The target is a lytic transglycosylase domain-containing protein from Acidithiobacillaceae.

Target sequence: MIPLPVCETAAAIYYHEPVIILRAIAKVEGGWRGARVQDANGTADHGLMQINSVWRPVLHREGWRMHSVQWHDCASTFVGAWILRQELNQAHNFWLGVAWYQSRNPVYGVPFAHKVYRAAQEITDGSKR

Starting antibody Fv, numbered sequentially along each chain: VH: EVQLVESGGGLVQPGRSLKLSCLASGSTISGYIMKWIRQAPGKGLEWVASISGNGGSTYYADTVKGRFTISRDNARNTLYLQMTSLRSEDTALYYCAADNTKRSRFNKEFWGPGTVVTVSS VL: EIVLTQSPTTMAASPGEKVTLNCLASSSVFYITWYQQKSGASPKLWIYGTSNLASGVPNRFSGSGSGTSYSLAISSMEAEDVATYYCLHYSEKGYWTFGAGTKLELK

The two are predicted to dock like this:
Amino acid sequence: MIPLPVCETAAAIYYHEPVIILRAIAKVEGGWRGARVQDANGTADHGLMQINSVWRPVLHREGWRMHSVQWHDCASTFVGAWILRQELNQAHNFWLGVAWYQSRNPVYGVPFAHKVYRAAQEITDGSKR
Amino acid sequence: EVQLVESGGGLVQPGRSLKLSCLASGSTISGYIMKWIRQAPGKGLEWVASISGNGGSTYYADTVKGRFTISRDNARNTLYLQMTSLRSEDTALYYCAADNTKRSRFNKEFWGPGTVVTVSS
Amino acid sequence: EIVLTQSPTTMAASPGEKVTLNCLASSSVFYITWYQQKSGASPKLWIYGTSNLASGVPNRFSGSGSGTSYSLAISSMEAEDVATYYCLHYSEKGYWTFGAGTKLELK
Repeated sequence: MIPLPVCETAAAIYYHEPVIILRAIAKVEGGWRGARVQDANGTADHGLMQINSVWRPVLHREGWRMHSVQWHDCASTFVGAWILRQELNQAHNFWLGVAWYQSRNPVYGVPFAHKVYRAAQEITDGSKR
Repeated sequence: EVQLVESGGGLVQPGRSLKLSCLASGSTISGYIMKWIRQAPGKGLEWVASISGNGGSTYYADTVKGRFTISRDNARNTLYLQMTSLRSEDTALYYCAADNTKRSRFNKEFWGPGTVVTVSS
Repeated sequence: EIVLTQSPTTMAASPGEKVTLNCLASSSVFYITWYQQKSGASPKLWIYGTSNLASGVPNRFSGSGSGTSYSLAISSMEAEDVATYYCLHYSEKGYWTFGAGTKLELK
């Protein structure tokens, strides 16, 4: 079993993302191993990184199964990092891309990005201790 | 698909009150952000008010703050706008709109056809 | 808060012409949303996140911009594009701000 911090670092390096942002996203999303949380639009969010079922067809083409994302923290972390890369590339603005990790509806995405920013600061400040 | 239909508009005198309703069908609106947008004759769009999916947060344009109250009844699948102290400037077509949910990869909105409010002596 | 100034107020274009509509924000914003409203109809979400077309929007439409200056462009005007176009900004404080709109007419 690979420790979660090792998976986070590896995913951050592979997708060219700040590791602190991946940790902050996980903290703000509040997911857990095995999580499945229903959304109002008939989709569901899975696992540690709260990966939405809308990604299922794309993930299958990329060699991932939603069951792995739901039940294995390292798979959830890598897929979450991959999703963030897709949104960063399409948004053409870092914090808009972070917002889009959760929602392209700004009523949800904008507050999410602010929470991620604050969580990243808290994690950074805690590590200085 | 969510379908929205507004009702309750009409002709009222300044200073009076009116309550608009917006009935949703095709799906529950529980969890959707709902809003009222108005458009005066020949004018542009103006946001009036919005309400969170559970009703816990409400937001108002400065032009209506203190006079209008947005509310929802998720069990009846209905959004409301209680308007008081109406002014001639409130004359408009009032639209009800629902925003897509939290995890949408497509930013999709649903709009009703609107209900006309005319404030005139 | 943020004021959105759209220009021109009215524009006429012949079929096949390139059209550019502008939206100027009073201070820097990260993105702009665009709505299309045809006469007698409810507004439709048209472009979100500055440059992403909503479902069903023809590829001849595009959005661009950054900071305070944003635009909606049509590469080749068609009769069905006759409408009023509004830009919109959503603030983190929960406020929605519309521009006054640009009315696009067929010449």

All structures and outcomes here are computed predictions, not assay measurements.

Trial 1 makes VH D99→L + R103→G in CDR-H3. D99 grazes target N105 and V107, while R103 forms salt bridges with target E29 and D45 and lies against D39, N52 and Q102. The pair ranks far worse than the start and is dropped. No reliable binding arrangement emerges, so there are no new contacts to read. Glycine removes a long side chain and may loosen the loop, but neither edit is isolated.

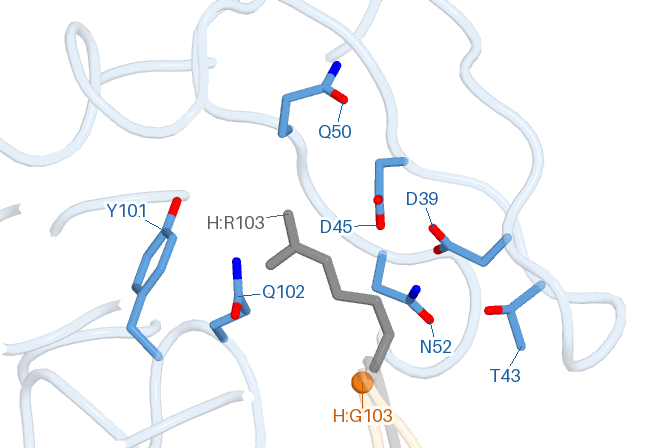
VH R103→G near target D39, D45, N52 and Q102, with the old side chain gray, the new residue orange and the target blue. Throughout, dashed lines are the polar contacts of just the one model drawn; the description keeps to bonds found in a majority of the models.

Trial 2 is VH I33→Y + N107→F. I33, in CDR-H1, rests on target V107 and Y108, and N107, in CDR-H3, hydrogen-bonds to the backbone of target R104. The result comes out far ahead in the prediction and becomes the working design. Y33 keeps target V107, and F107 spreads across target R104, N105 and P106, while VL N52 slips off target W100. A ring covering that loop plausibly offers more than the hydrogen bond did, though Y33 may share the credit.

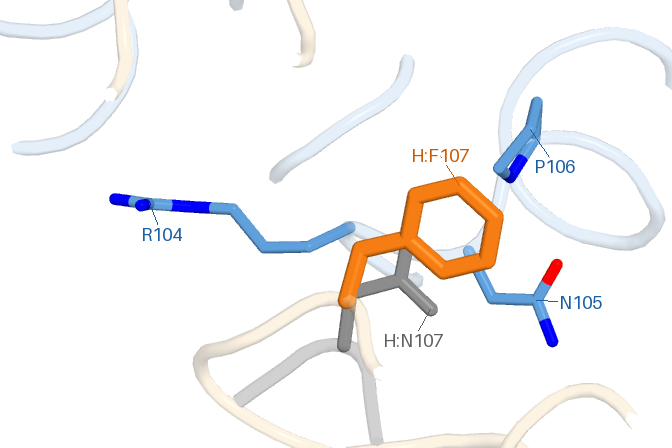
VH N107→F beside target R104, N105 and P106.

Trial 3 combines VH F107→I + VL Y48→M. F107 covers target R104 to P106, and the framework residue Y48 leans on target W100 and R104. This is computed to be unfavorable and is not kept. I107 misses target P106 and M48 finds no lasting contact, suggesting that flat rings fit here better than aliphatic chains. VH R105 gains a salt bridge to target E87 but also nears the like-charged R104.

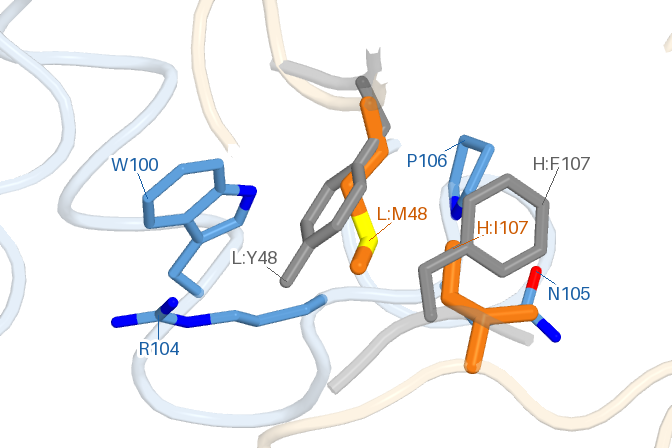
VH F107→I + VL Y48→M with target W100, R104, N105 and P106.

Trial 4 tests VH F106→Y + VL Y48→E + VL N52→W. F106 only brushes target R104. Y48 sits against target W100 and R104, which N52, in CDR-L2, just reaches. The ranking is essentially unchanged, and the working design stays. Y106 remains peripheral and E48 largely withdraws, while W52 settles against target Q90 and W100. The new ring may make up for the lost one.

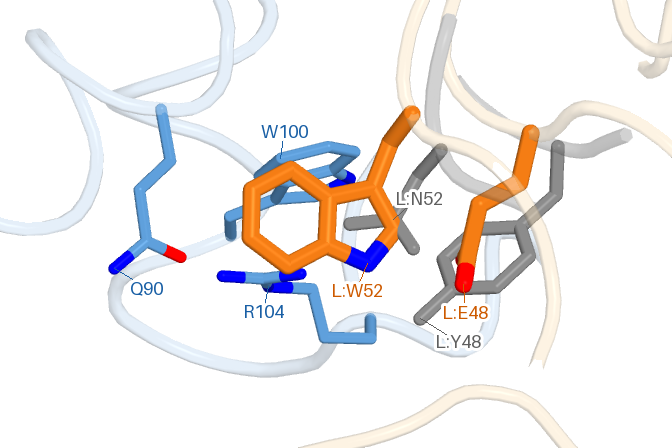
VL N52→W + Y48→E with target Q90, W100 and R104.

Trial 5 makes VL S51→Y + E92→T. S51 skims target H92, and E92, in CDR-L3, lies against target H114. The variant ranks worse and is set aside. Y51 now meets target H92, T92 keeps H114, and VL N52 regains W100, but VL F30 loses target W95. That lost aromatic contact could matter, although the contacts give no clear explanation.

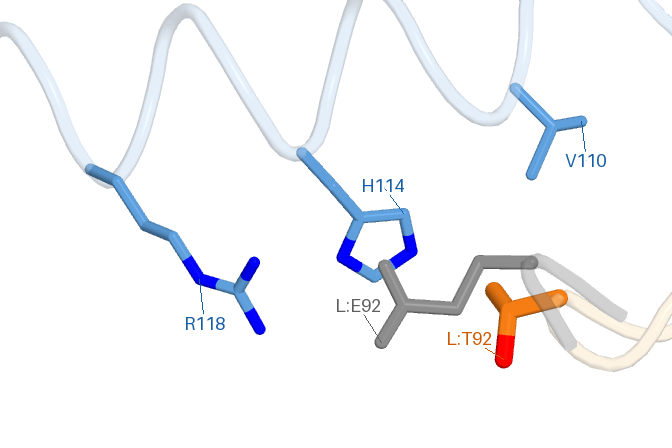
VL E92→T near target V110, H114 and R118.

Trial 6 pairs VH T101→S + VL N52→T. T101 has only glancing contact with target N41, S103 and Y108, as does VL N52 with target W100 and R104. Together the edits are expected to enhance affinity, and both enter the working design. S101 nestles against target N41, while T52 stays marginal. Losing a methyl group may let CDR-H3 settle, but the contacts change too little to establish a cause.

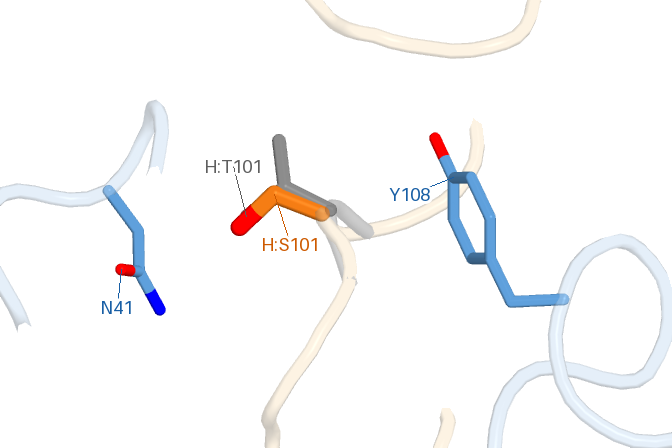
VH T101→S with target N41 and Y108.

Trial 7 is VH S104→W + VH F107→D + VL T52→I. S104 grazes target R104, F107 covers target R104 to P106, and T52 brushes target W100 and R104. The combination falls far behind in the prediction and is discarded. I52 gains target W100 and W104 stays peripheral, but D107 has no stable contact, and VL F30 leaves target W95 and L96. A small carboxylate probably cannot replace the ring, even near an arginine, though the other edits may contribute.

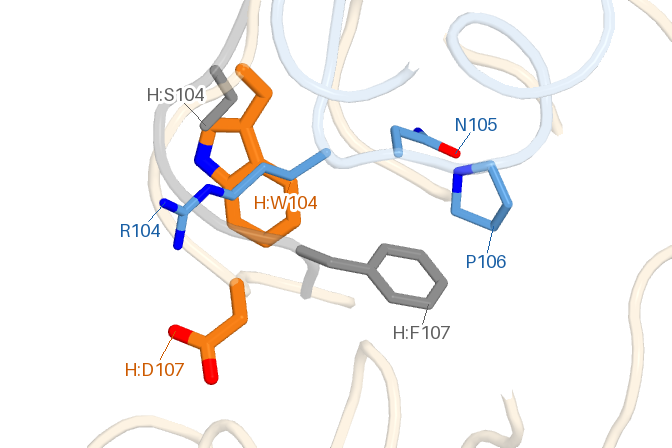
VH S104→W + F107→D beside target R104, N105 and P106.

Trial 8 tries VH R103→T + F107→H. R103 bridges to target E29 and D45 and touches N52, while F107 lies over target R104 to P106. The computed effect is neutral, so neither edit is adopted. T103 gives up the salt bridges, hydrogen-bonds to target N41 and keeps N52. H107 holds target N105 and P106. The bridges appear dispensable, perhaps because separating charges from water costs much of what pairing them returns.

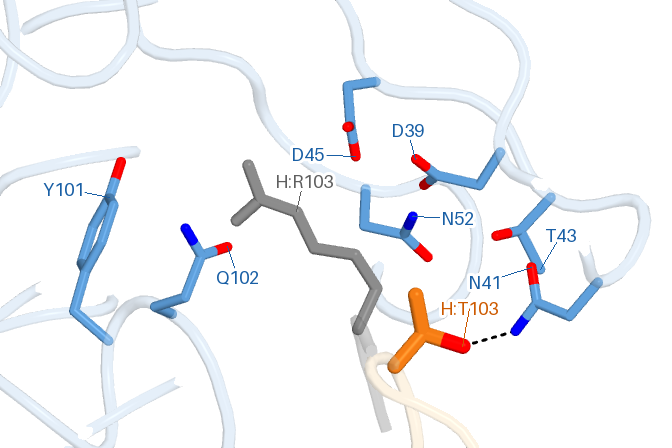
VH R103→T among target D39, N41, D45 and N52.

Trial 9 makes VH K102→V + R103→Y. K102 runs along target Q102 and Y108, and R103 pairs with target E29 and D45. These edits are expected to reduce affinity and are left out. V102 touches target Y108 and makes a backbone hydrogen bond to S103, but loses Q102. Y103 meets target D39 and N52 without salt bridges. Since trial 8 tolerated losing those, the shorter valine or the bulky tyrosine is the likelier cause.

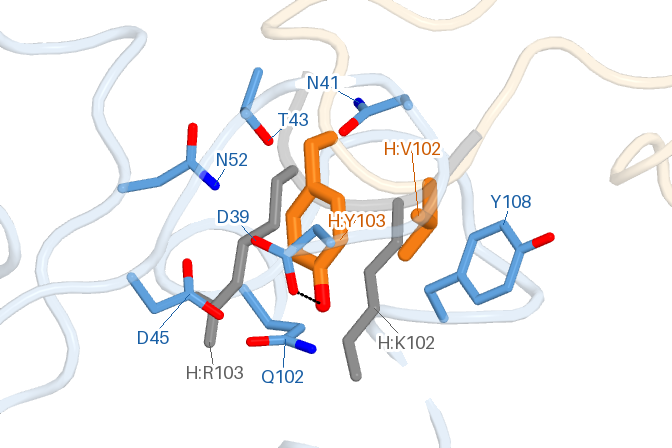
VH R103→Y + K102→V with target D39, D45, N52, Q102 and Y108.

Trial 10 combines VH R103→D + VL Y31→A. R103 again starts paired with target E29 and D45, and Y31, in CDR-L1, contacts target L96 and V110. The prediction comes out level, leaving the working design in place. D103 only skims target N41 and V54, and A31 retains L96 alone. The contacts do not explain this tolerance, but even charge reversal is accommodated.

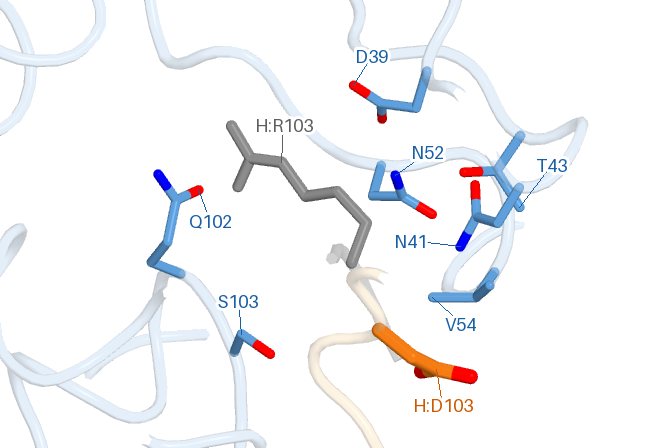
VH R103→D near target D39, N41, N52 and V54.

Trial 11 tests VH S101→T + VH S104→M + VL E92→I. S101 rests on target N41, S104 brushes target R104, and E92 hydrogen-bonds to target H114. The variant ranks about the same and is not retained. T101 hydrogen-bonds to target N41, M104 stays at the edge, and I92 lies against target V110, P111 and H114. Nonpolar contact may substitute for the glutamate's hydrogen bond.

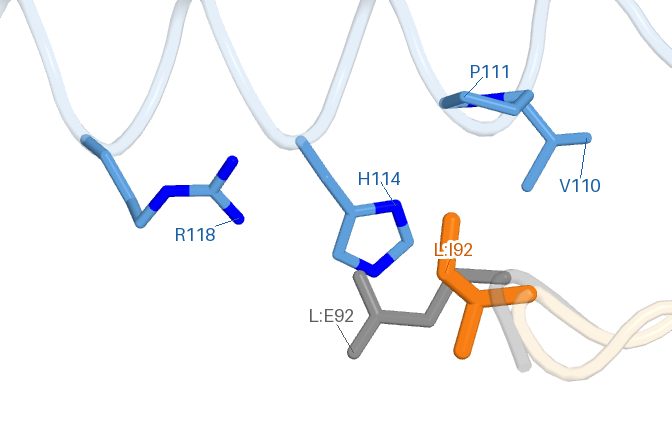
VL E92→I with target V110, P111, H114 and R118.

Trial 12 is VH F106→W + VL F30→E. F106 just reaches target R104. F30, in CDR-L1, sits on target W95, L96 and V110, with a backbone hydrogen bond to N93. The pair is computed to be unfavorable and is dropped. W106 remains marginal, while E30 adds a hydrogen bond to target N93 but abandons the hydrophobic patch. Uncovering that greasy surface is the likely cost.

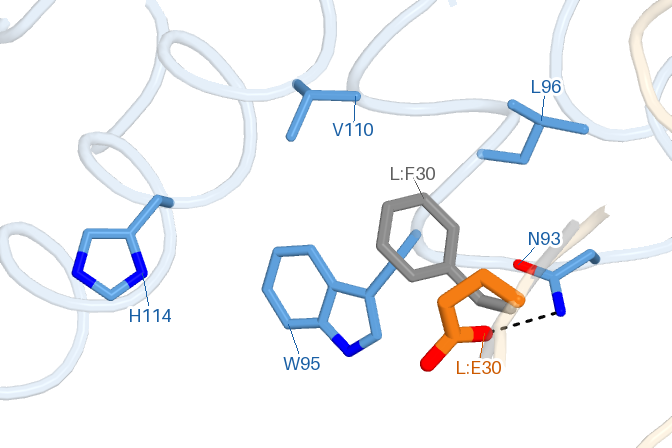
VL F30→E near target N93, W95, L96 and V110.

Trial 13 makes VH G31→N + VH F107→G + VL Y31→L. G31 grazes target Y108, F107 covers target R104 to P106, and Y31 touches target L96 and V110. A large drop in affinity is predicted, and the working design stands. N31 reaches target A40 and N41, L31 keeps only L96, and G107 holds nothing consistently. Alanine was tolerated at VL 31, so the missing ring at VH 107 is the main suspect.

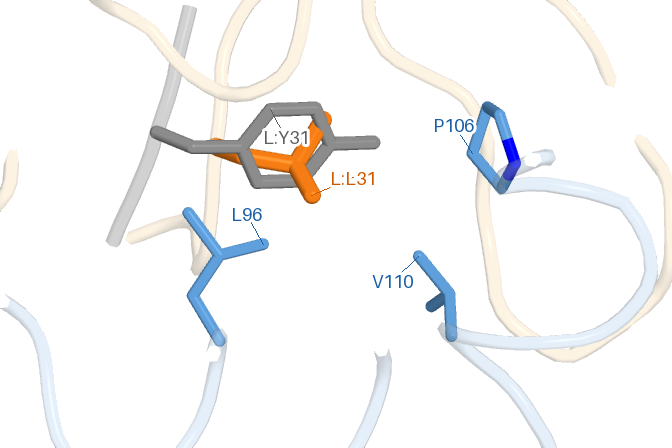
VL Y31→L with target L96, P106 and V110.

Trial 14 joins VH D99→L + VH F106→V + VL A54→E. D99 skims target N105 and V107, F106 brushes target R104, and A54 has no regular target contact. This ranks better and becomes the working design. L99 fits against target N105 and V107, and VL W96 gains target P106, while V106 stays marginal and E54 stays clear. Leucine plausibly suits the neighboring valine better than a charge does, though it is not isolated. Its presence here also points toward R103→G as the trouble in trial 1.

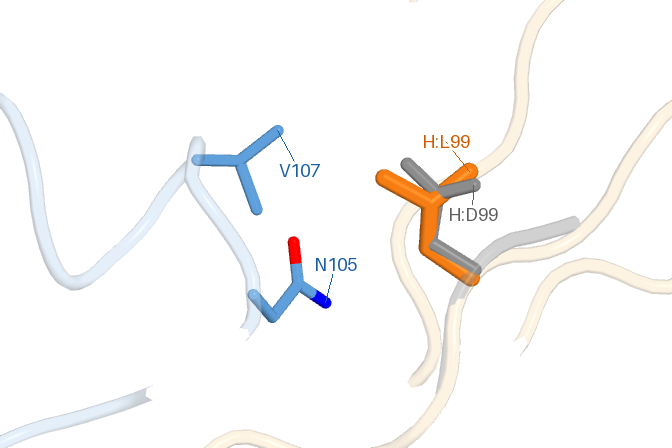
VH D99→L beside target N105 and V107.

Trial 15 tries VH F107→H + VL F30→W. F107 spans target R104 to P106, and F30 contacts target W95 and L96, with its backbone bonded to N93. The prediction is little changed, and the edits are not carried forward. H107 covers the same stretch. W30 keeps target N93 and W95, trading L96 for V110, A113 and H114. Both sites seem to accept a different ring.

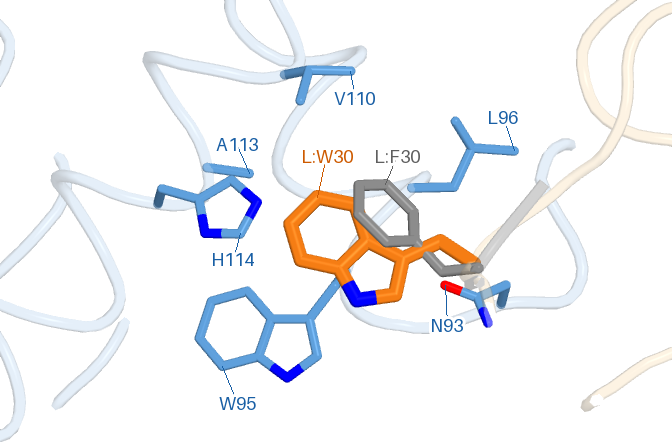
VL F30→W among target N93, W95, L96, V110, A113 and H114.

The best design overall comes from trial 14 and ranks far better than the start, with a confidently modelled interface. It carries VH I33→Y + D99→L + T101→S + F106→V + N107→F and VL N52→T + A54→E.

Final sequence: VH: EVQLVESGGGLVQPGRSLKLSCLASGSTISGYYMKWIRQAPGKGLEWVASISGNGGSTYYADTVKGRFTISRDNARNTLYLQMTSLRSEDTALYYCAALNSKRSRVFKEFWGPGTVVTVSS VL: EIVLTQSPTTMAASPGEKVTLNCLASSSVFYITWYQQKSGASPKLWIYGTSTLESGVPNRFSGSGSGTSYSLAISSMEAEDVATYYCLHYSEKGYWTFGAGTKLELK

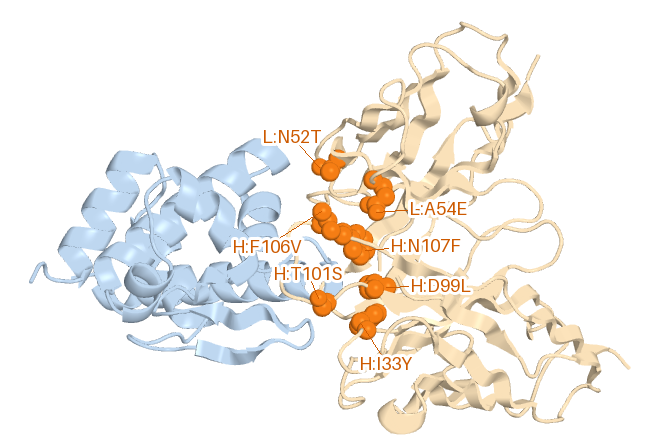
The final complex, with the target pale blue, the binder pale orange and side chains that differ from the start as orange spheres.

Although every trial mixes edits, the predictions most consistently favor a ring, phenylalanine or histidine, at VH 107 over target R104 to P106. They also favor an aromatic at VL 30 against target W95, and nonpolar or aromatic side chains around target V107, supplied by VH Y33 and L99 and VL Y90 and W96. Target W100 seems best met by a ring, from VL 48 or 52. In CDR-H3, a small hydroxyl side chain at VH 101 suits target N41, and K102 is worth keeping along target Q102 and Y108.

VH 103 accepts arginine, threonine or aspartate, so its salt bridges look optional, and VL 31 and 92 also allow some latitude. The predictions argue against glycine or tyrosine at VH 103, against glycine, aspartate or isoleucine at VH 107, and against trading the aromatic at VL 30 for a charge.